Client: The target is the LSDAT prokaryote domain-containing protein from Cyanophyceae: MKKFFSLSFPSGQTADAVQVDDFVNLPTALHDLGFQGSRPLLVLVGGASKVSEADLARLSLLFVEIIAPLVEELNADVVDGGTNAGVMKMMGQARRDINGTFSLIGVAAVGTVTLPNAVPTSSNTEALEPHHTHFVLVPGFNWGDESPWQARIASLLAKEAPSVTLLINGGEIALVDVMQNLKVGRTIVVIAGSGRLADEIAFARNHPESEAREKVAEVAGQSNLLLFDLSQPMSELAKLLRQQLTK

The starting nanobody is: ELQLVESGGGLVQAGGSLTVSCAASGFTFSDMVMGWSRQAPGKERELVAMIKRSGKTKYADTVEGRFTISRDNAKNTLYLQMNSLKPEDTAMYYCVAFDIDTEGGNLDIKIYWGQGTQVTVSG

This is the structural model for those sequences.
Amino acid sequence: MKKFFSLSFPSGQTADAVQVDDFVNLPTALHDLGFQGSRPLLVLVGGASKVSEADLARLSLLFVEIIAPLVEELNADVVDGGTNAGVMKMMGQARRDINGTFSLIGVAAVGTVTLPNAVPTSSNTEALEPHHTHFVLVPGFNWGDESPWQARIASLLAKEAPSVTLLINGGEIALVDVMQNLKVGRTIVVIAGSGRLADEIAFARNHPESEAREKVAEVAGQSNLLLFDLSQPMSELAKLLRQQLTK
Amino acid sequence: ELQLVESGGGLVQAGGSLTVSCAASGFTFSDMVMGWSRQAPGKERELVAMIKRSGKTKYADTVEGRFTISRDNAKNTLYLQMNSLKPEDTAMYYCVAFDIDTEGGNLDIKIYWGQGTQVTVSG
């Protein structure tokens, strides 16, 4: 079953949305949502918790100066979790700030989010990010239920076009997201220095003898995992992402 | 309302020194994280220095040891002292202010840019 609708945010933005209940309907749902060709695609995974104000400033510039402009230049799509928090909020704000036209697609479990102008279904839901252009609502009531859907939707949108996943910060849900993206063969670029999961993975990668927990060690050992250190010039990240999105 | 106005750019010989400054108005300067970014011809903008509300500083590797950022909260002015200048330091230098609000688990970052001041290092 597919259910199409529009979202209107109090701030004046609108988005096109579809709610799906199985994987079989995804290709036609994405087509009918307006995704009929293929474009390079960035998957954004992570968070922004426990980050110093200097690193928050650097991350905000990373989104506004590097990520959003590059996506716009390449006419790429962006897929993330679509909630009004962390890096998803930074991405939405960056799209607004550059007056971007690229599609920004949020994939969220229906039971974990509160739609605009709706009453929260529980105290544990998050609002949708108002500068996202599209939403795909998938089955689930727990954070992480959307992870296999997000990875598959990204592959269905990209088709034969290149795609890459960018990991910034992140917690346990982000680890599930990274593993789902690796499972479909998508390269992960990890922003070392952005805190939490990203730093845990970067440390394990640089210290293969370390006693990293099992799933982190598994991720750190993947041949399609690349590190970018946040202390390096941001122009070098632009080159890396362009290479991944134009290969 | 919020304004950042840079000054002090100019032509300088390689090995020389220059100070650029940024006058801020229309907001509470002491509440901002401040920085300097530069854009060389044909390149993307590069954040070269930041100074936190506490006064602690961070530098890009390309300028560390040569550049010094400082702030005067009483005068609402940000400074960048540039020493041992090289031709590759030639760029438009922009003042940037970050209004970072993390209270109550919120993450709200607003970025304000100046118009820039040109620094040209001949060598």

Consultant: All structures and outcomes here are a model's predictions, plausible but unconfirmed by measurement.

Client: Numbering the nanobody sequentially, what does the first trial do with D to N at position 101 and G to S at position 105?

Consultant: Computed binding is about unchanged, so the start remains the parent sequence. Neither CDR3 position has a steady target contact, before or after. Nearby, binder D108 gains a hydrogen bond to target Q93, and binder L107 loses contact with target G86.

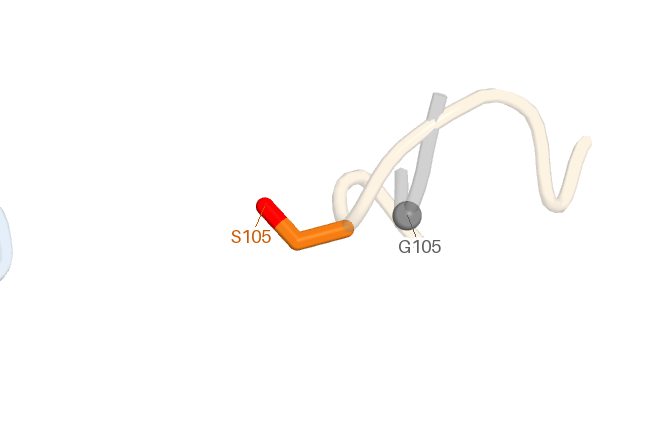
G to S at position 105, old side chain gray and new orange, with no target residue (blue in other close-ups) near enough to draw. Each close-up shows one of several predicted models, with close polar atoms joined by dashes; the text goes by what most predictions agree on, which may be fewer bonds.

Client: What about L to F at position 107 and D to F at position 108?

Consultant: Computed binding goes down sharply. In the parent sequence, L107 nestles against target L56, G86 and M90, with a backbone hydrogen bond to target K89, while binder D108 only grazes target Q93. The variant has no reliable placement, perhaps because the rings are too bulky.

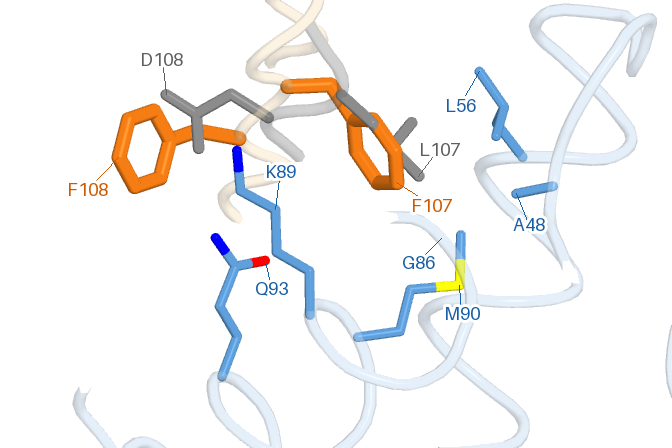
L to F at position 107 and D to F at position 108, with target L56, M90 and Q93.

Client: And R to Q at position 53 with L to Q at position 107?

Consultant: A large predicted loss, with no dependable binding geometry. Glutamine lacks both the charge behind the salt bridge from CDR2's R53 to target E53 and the hydrophobic tip that suits target L56 and M90. Either could matter.

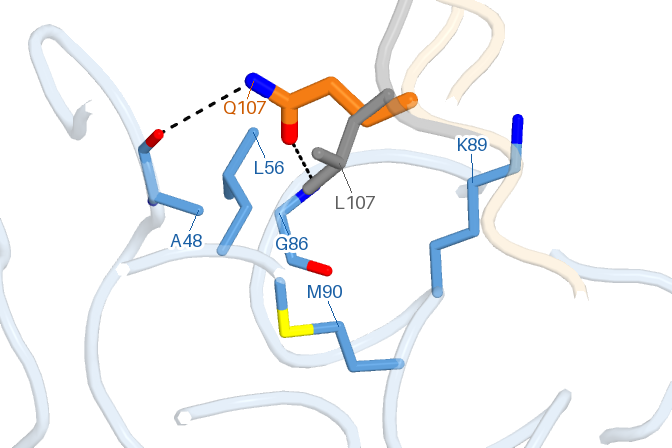
L to Q at position 107, with target L56, K89 and M90.

Client: How do K to Q at position 58 and L to E at position 107 fare?

Consultant: The variant ranks far lower, and its contacts are uncertain. K58 in CDR2 rests on target A54 and forms a salt bridge with target D55. The edits remove that charge and put an acid where it would probably resist burial.

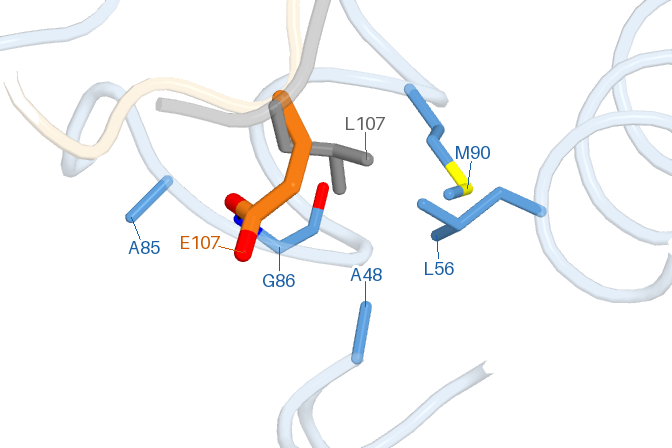
L to E at position 107, with target L56, G86 and M90.

Client: What follows from I to L at position 100 and I to L at position 111?

Consultant: Predicted binding is much weaker, with no settled pose. In CDR3, I100 lies against target E53, L56 and A57, and binder I111 against target S60, L61 and V64. Leucine is similarly hydrophobic but branches differently, suggesting that shape matters at one or both sites.

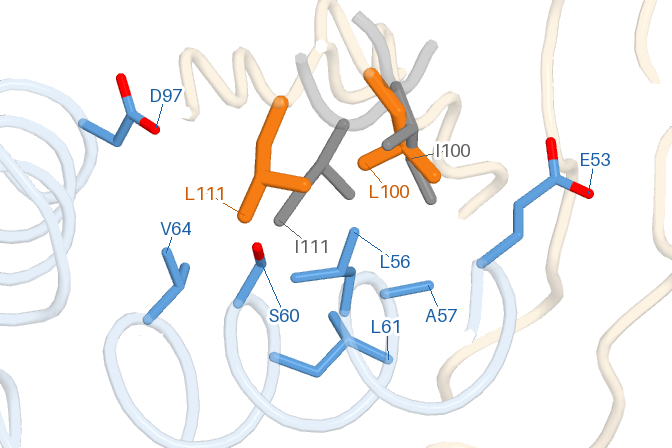
I to L at positions 100 and 111, with target L56, A57, L61 and V64.

Client: And R to N at position 53 with L to G at position 107?

Consultant: These are predicted to impair binding severely, leaving the complex unresolved. Asparagine cannot keep the salt bridge to target E53, and glycine offers target L56 and M90 no side chain and may loosen the loop.

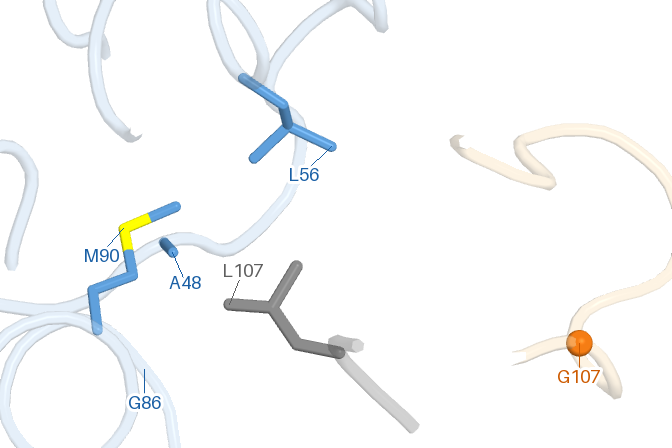
L to G at position 107, overlaid on the parent sequence's pose, with target L56 and M90.

Client: What about K to H at position 52 and K to M at position 58?

Consultant: Computed binding goes down steeply, and the new contacts are unclear. Both CDR2 lysines touch target A54. Methionine cannot form a salt bridge with target D55, and histidine's ring may fit poorly, but their effects cannot be separated.

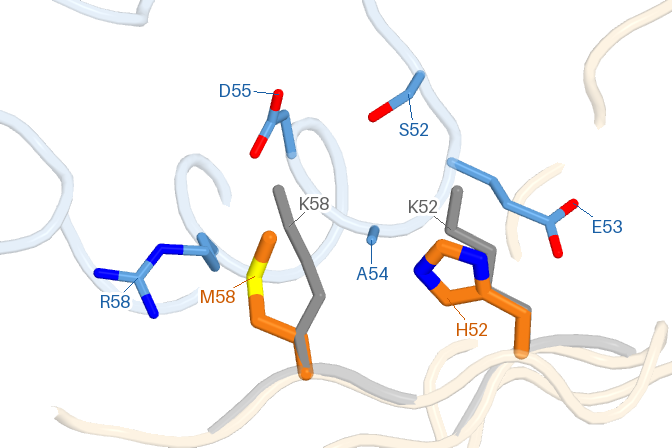
K to H at position 52 and K to M at position 58, overlaid on the parent sequence's pose, with target A54 and D55.

Client: How about I to Y at position 109 and I to S at position 111?

Consultant: This ranks far lower and cannot be placed reliably. Binder I109 fits against target L56 and S60, where tyrosine may be too large. Small, polar serine would probably cover target L61 and V64 poorly.

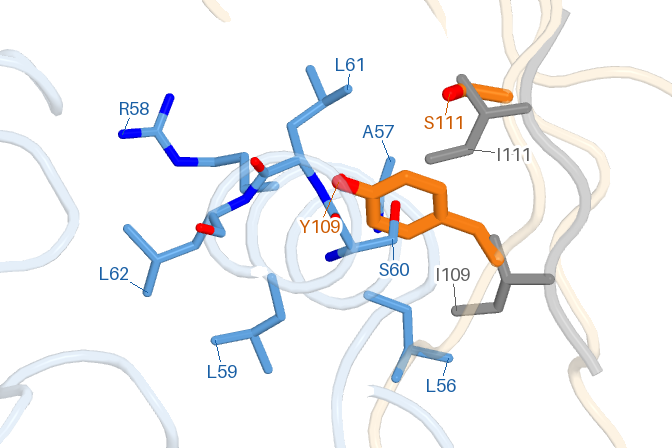
I to Y at position 109 and I to S at position 111, overlaid on the parent sequence's pose, with target L56, S60 and L61.

Client: And R to Y at position 53 with I to L at position 111?

Consultant: The predicted loss is large, and the pose uncertain. Tyrosine gives up the charge pairing with target E53, while leucine may disturb the fit against target S60, L61 and V64.

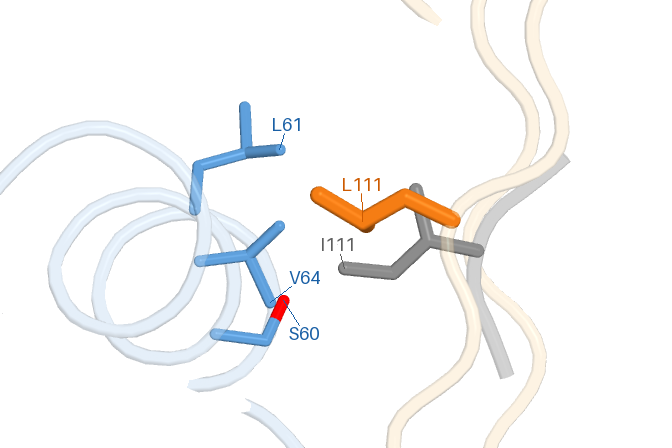
I to L at position 111, overlaid on the parent sequence's pose, with target S60, L61 and V64.

Client: What happens with D to S at position 108 and I to L at position 111?

Consultant: Predicted binding is far weaker, without a trustworthy pose. Since binder D108 only skims target Q93, suspicion falls on the leucine, though this trial does not isolate it.

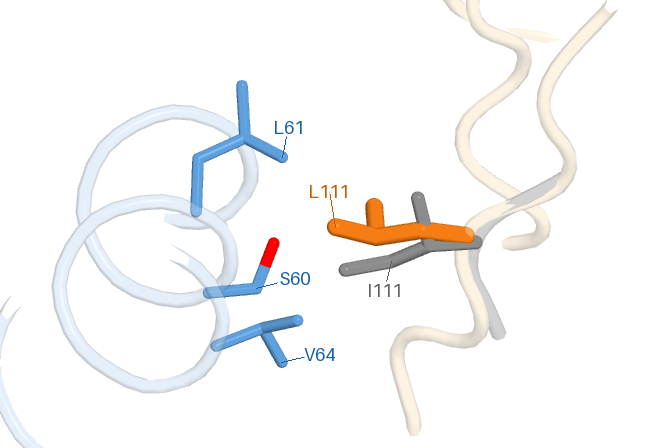
I to L at position 111 beside target S60, L61 and V64, overlaid on the parent sequence's pose.

Client: And I to T at position 100 with I to L at position 109?

Consultant: Computed binding goes down heavily, and no clear arrangement emerges. Both isoleucines touch target L56. Threonine is smaller and more polar, and leucine moves the branch, so either may spoil that packing.

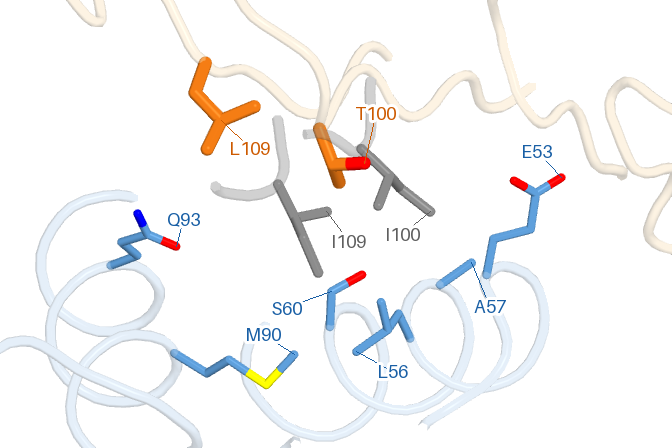
I to T at position 100 and I to L at position 109, overlaid on the parent sequence's pose, with target L56, A57 and S60.

Client: What about R to H at position 53 and I to L at position 111?

Consultant: The pair ranks far lower, with its placement in doubt. Histidine, shorter and mostly neutral, is unlikely to keep the salt bridge to target E53. All these variants with leucine at binder position 111 lose heavily, which suggests a preference for isoleucine.

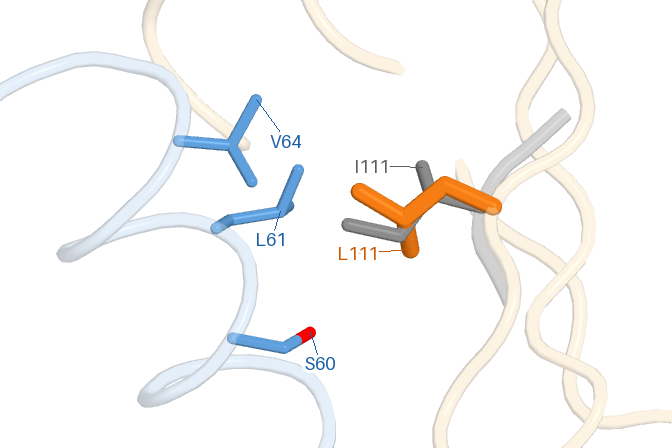
I to L at position 111, with target S60, L61 and V64.

Client: How do F to V at position 29 and K to T at position 58 fare?

Consultant: Computed binding goes up, and this becomes the parent sequence. Position 29 in CDR1 has no steady target contact either way. Binder T58 gives up lysine's contacts with target A54 and D55 and just brushes target R58.

Elsewhere, framework E44 now meets target S235 and binder D108 hydrogen-bonds to target Q93, while framework W113 leaves target E65. That hydrogen bond also appears in the first trial without benefit, so the contacts do not clearly explain the gain.

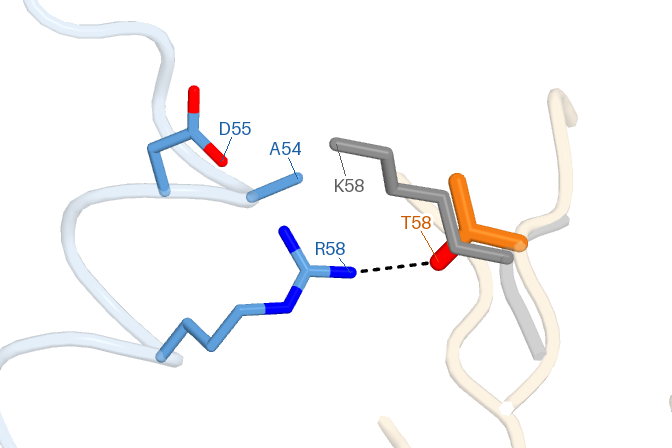
K to T at position 58, with target A54, D55 and R58.

Client: And V to Y at position 33 with L to Q at position 107?

Consultant: A large predicted loss against the new parent sequence, with no credible pose. V33 in CDR1 sits against target E53, which tyrosine may crowd, and glutamine again brings polarity toward target L56 and M90.

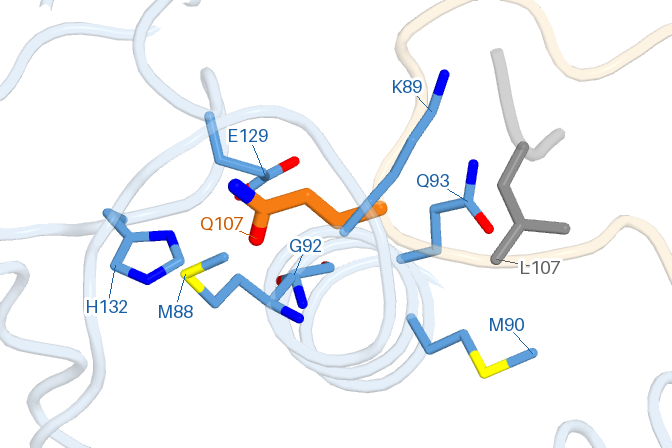
L to Q at position 107, overlaid on the parent sequence's pose, with target K89, M90 and Q93.

Client: What about N to D at position 106 and I to V at position 109?

Consultant: Predicted binding is weaker. Binder N106 hydrogen-bonds to target K89, whereas aspartate sits near target E126, which may repel it. The shorter valine keeps target S60 but loses target L56. Either could outweigh the new contact between binder M50 and target A57.

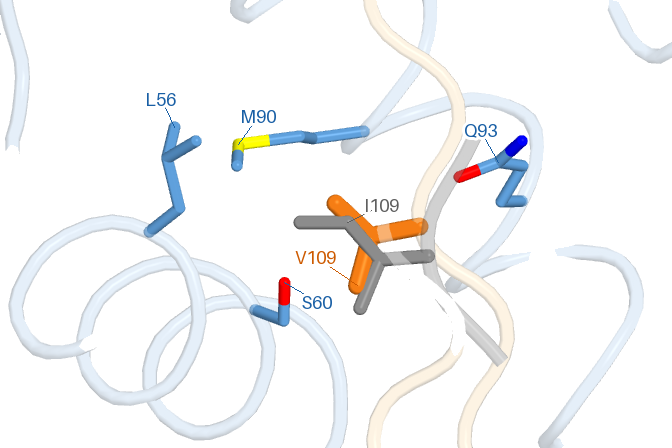
I to V at position 109, with target L56 and S60.

Client: And K to E at position 52 with D to N at position 101?

Consultant: These are predicted to improve binding greatly, and both enter the parent sequence. Binder E52 keeps lysine's contact with target A54, binder N101 still has no steady contact, and framework W113 regains target E65. The glutamate also lies near target E53, normally an unfavorable pairing, so the contacts leave the gain unexplained. The first trial's neutral result hints that position 52 matters more, but neither edit is tested alone.

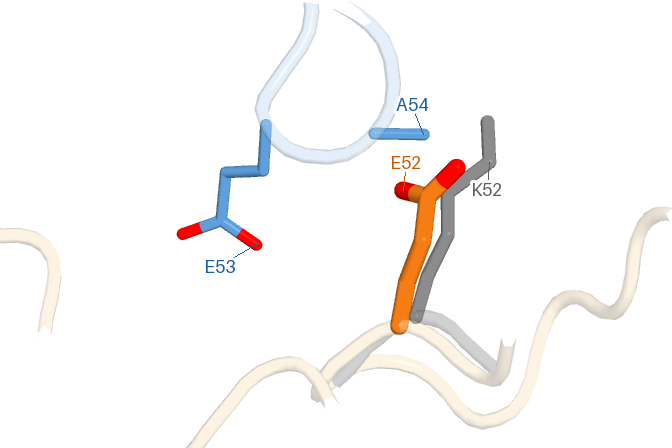
K to E at position 52, with target E53 and A54.

Client: How about T to Q at position 58 and D to L at position 108?

Consultant: This ranks lower, so the parent sequence stays. Binder T58 by now hydrogen-bonds to target R58, and glutamine does too. Leucine loses aspartate's hydrogen bond to target Q93 and hardly reaches it, a plausible cause, despite a new hydrogen bond from binder D61 to target Q232.

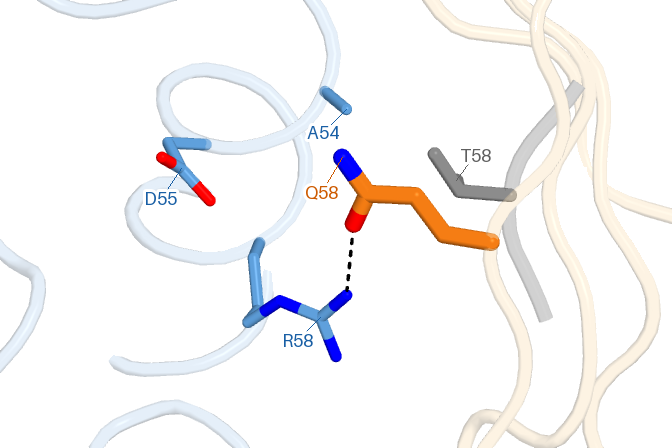
T to Q at position 58, with target A54, D55 and R58.

Client: Which design is best overall?

Consultant: The one with F to V at position 29, K to E at position 52, K to T at position 58 and D to N at position 101. It ranks far higher than the start, with a confidently predicted interface: ELQLVESGGGLVQAGGSLTVSCAASGFTVSDMVMGWSRQAPGKERELVAMIERSGKTTYADTVEGRFTISRDNAKNTLYLQMNSLKPEDTAMYYCVAFDINTEGGNLDIKIYWGQGTQVTVSG

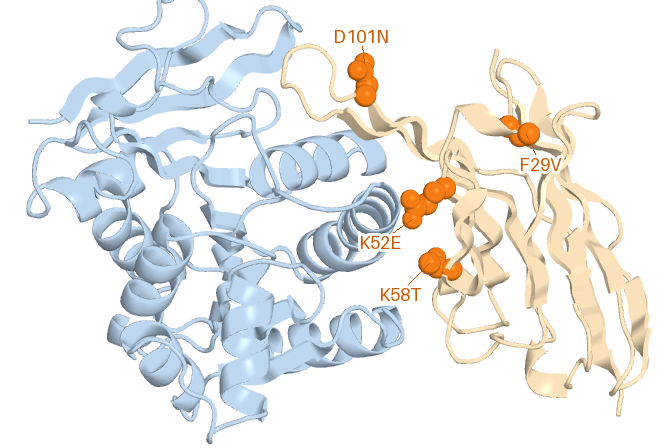
The final complex, target pale blue and binder pale orange, with side chains that differ from the start as orange spheres.

Client: What does this target want from a binder?

Consultant: The predictions favor closely fitting hydrophobic side chains on its helices: binder F98, I100, L107, I109 and I111 cover target L56, A57, S60, L61, V64 and M90. Framework L47 and W113 also meet target L61, and framework R45 pairs with target E65, though these three and F98 go untested.

Around that core, they favor polar partners: binder R53 for target E53, binder T58 for target R58, binder D108 for target Q93, and probably a neutral amide at binder position 106. Binder V29 with T58, and E52 with N101, are supported only as pairs.

They disfavor variants with polar residues, glycine or phenylalanine at binder position 107, or with isoleucine replaced at 100, 109 or 111, even by leucine. Since all edits come in pairs, each single-position preference remains an inference.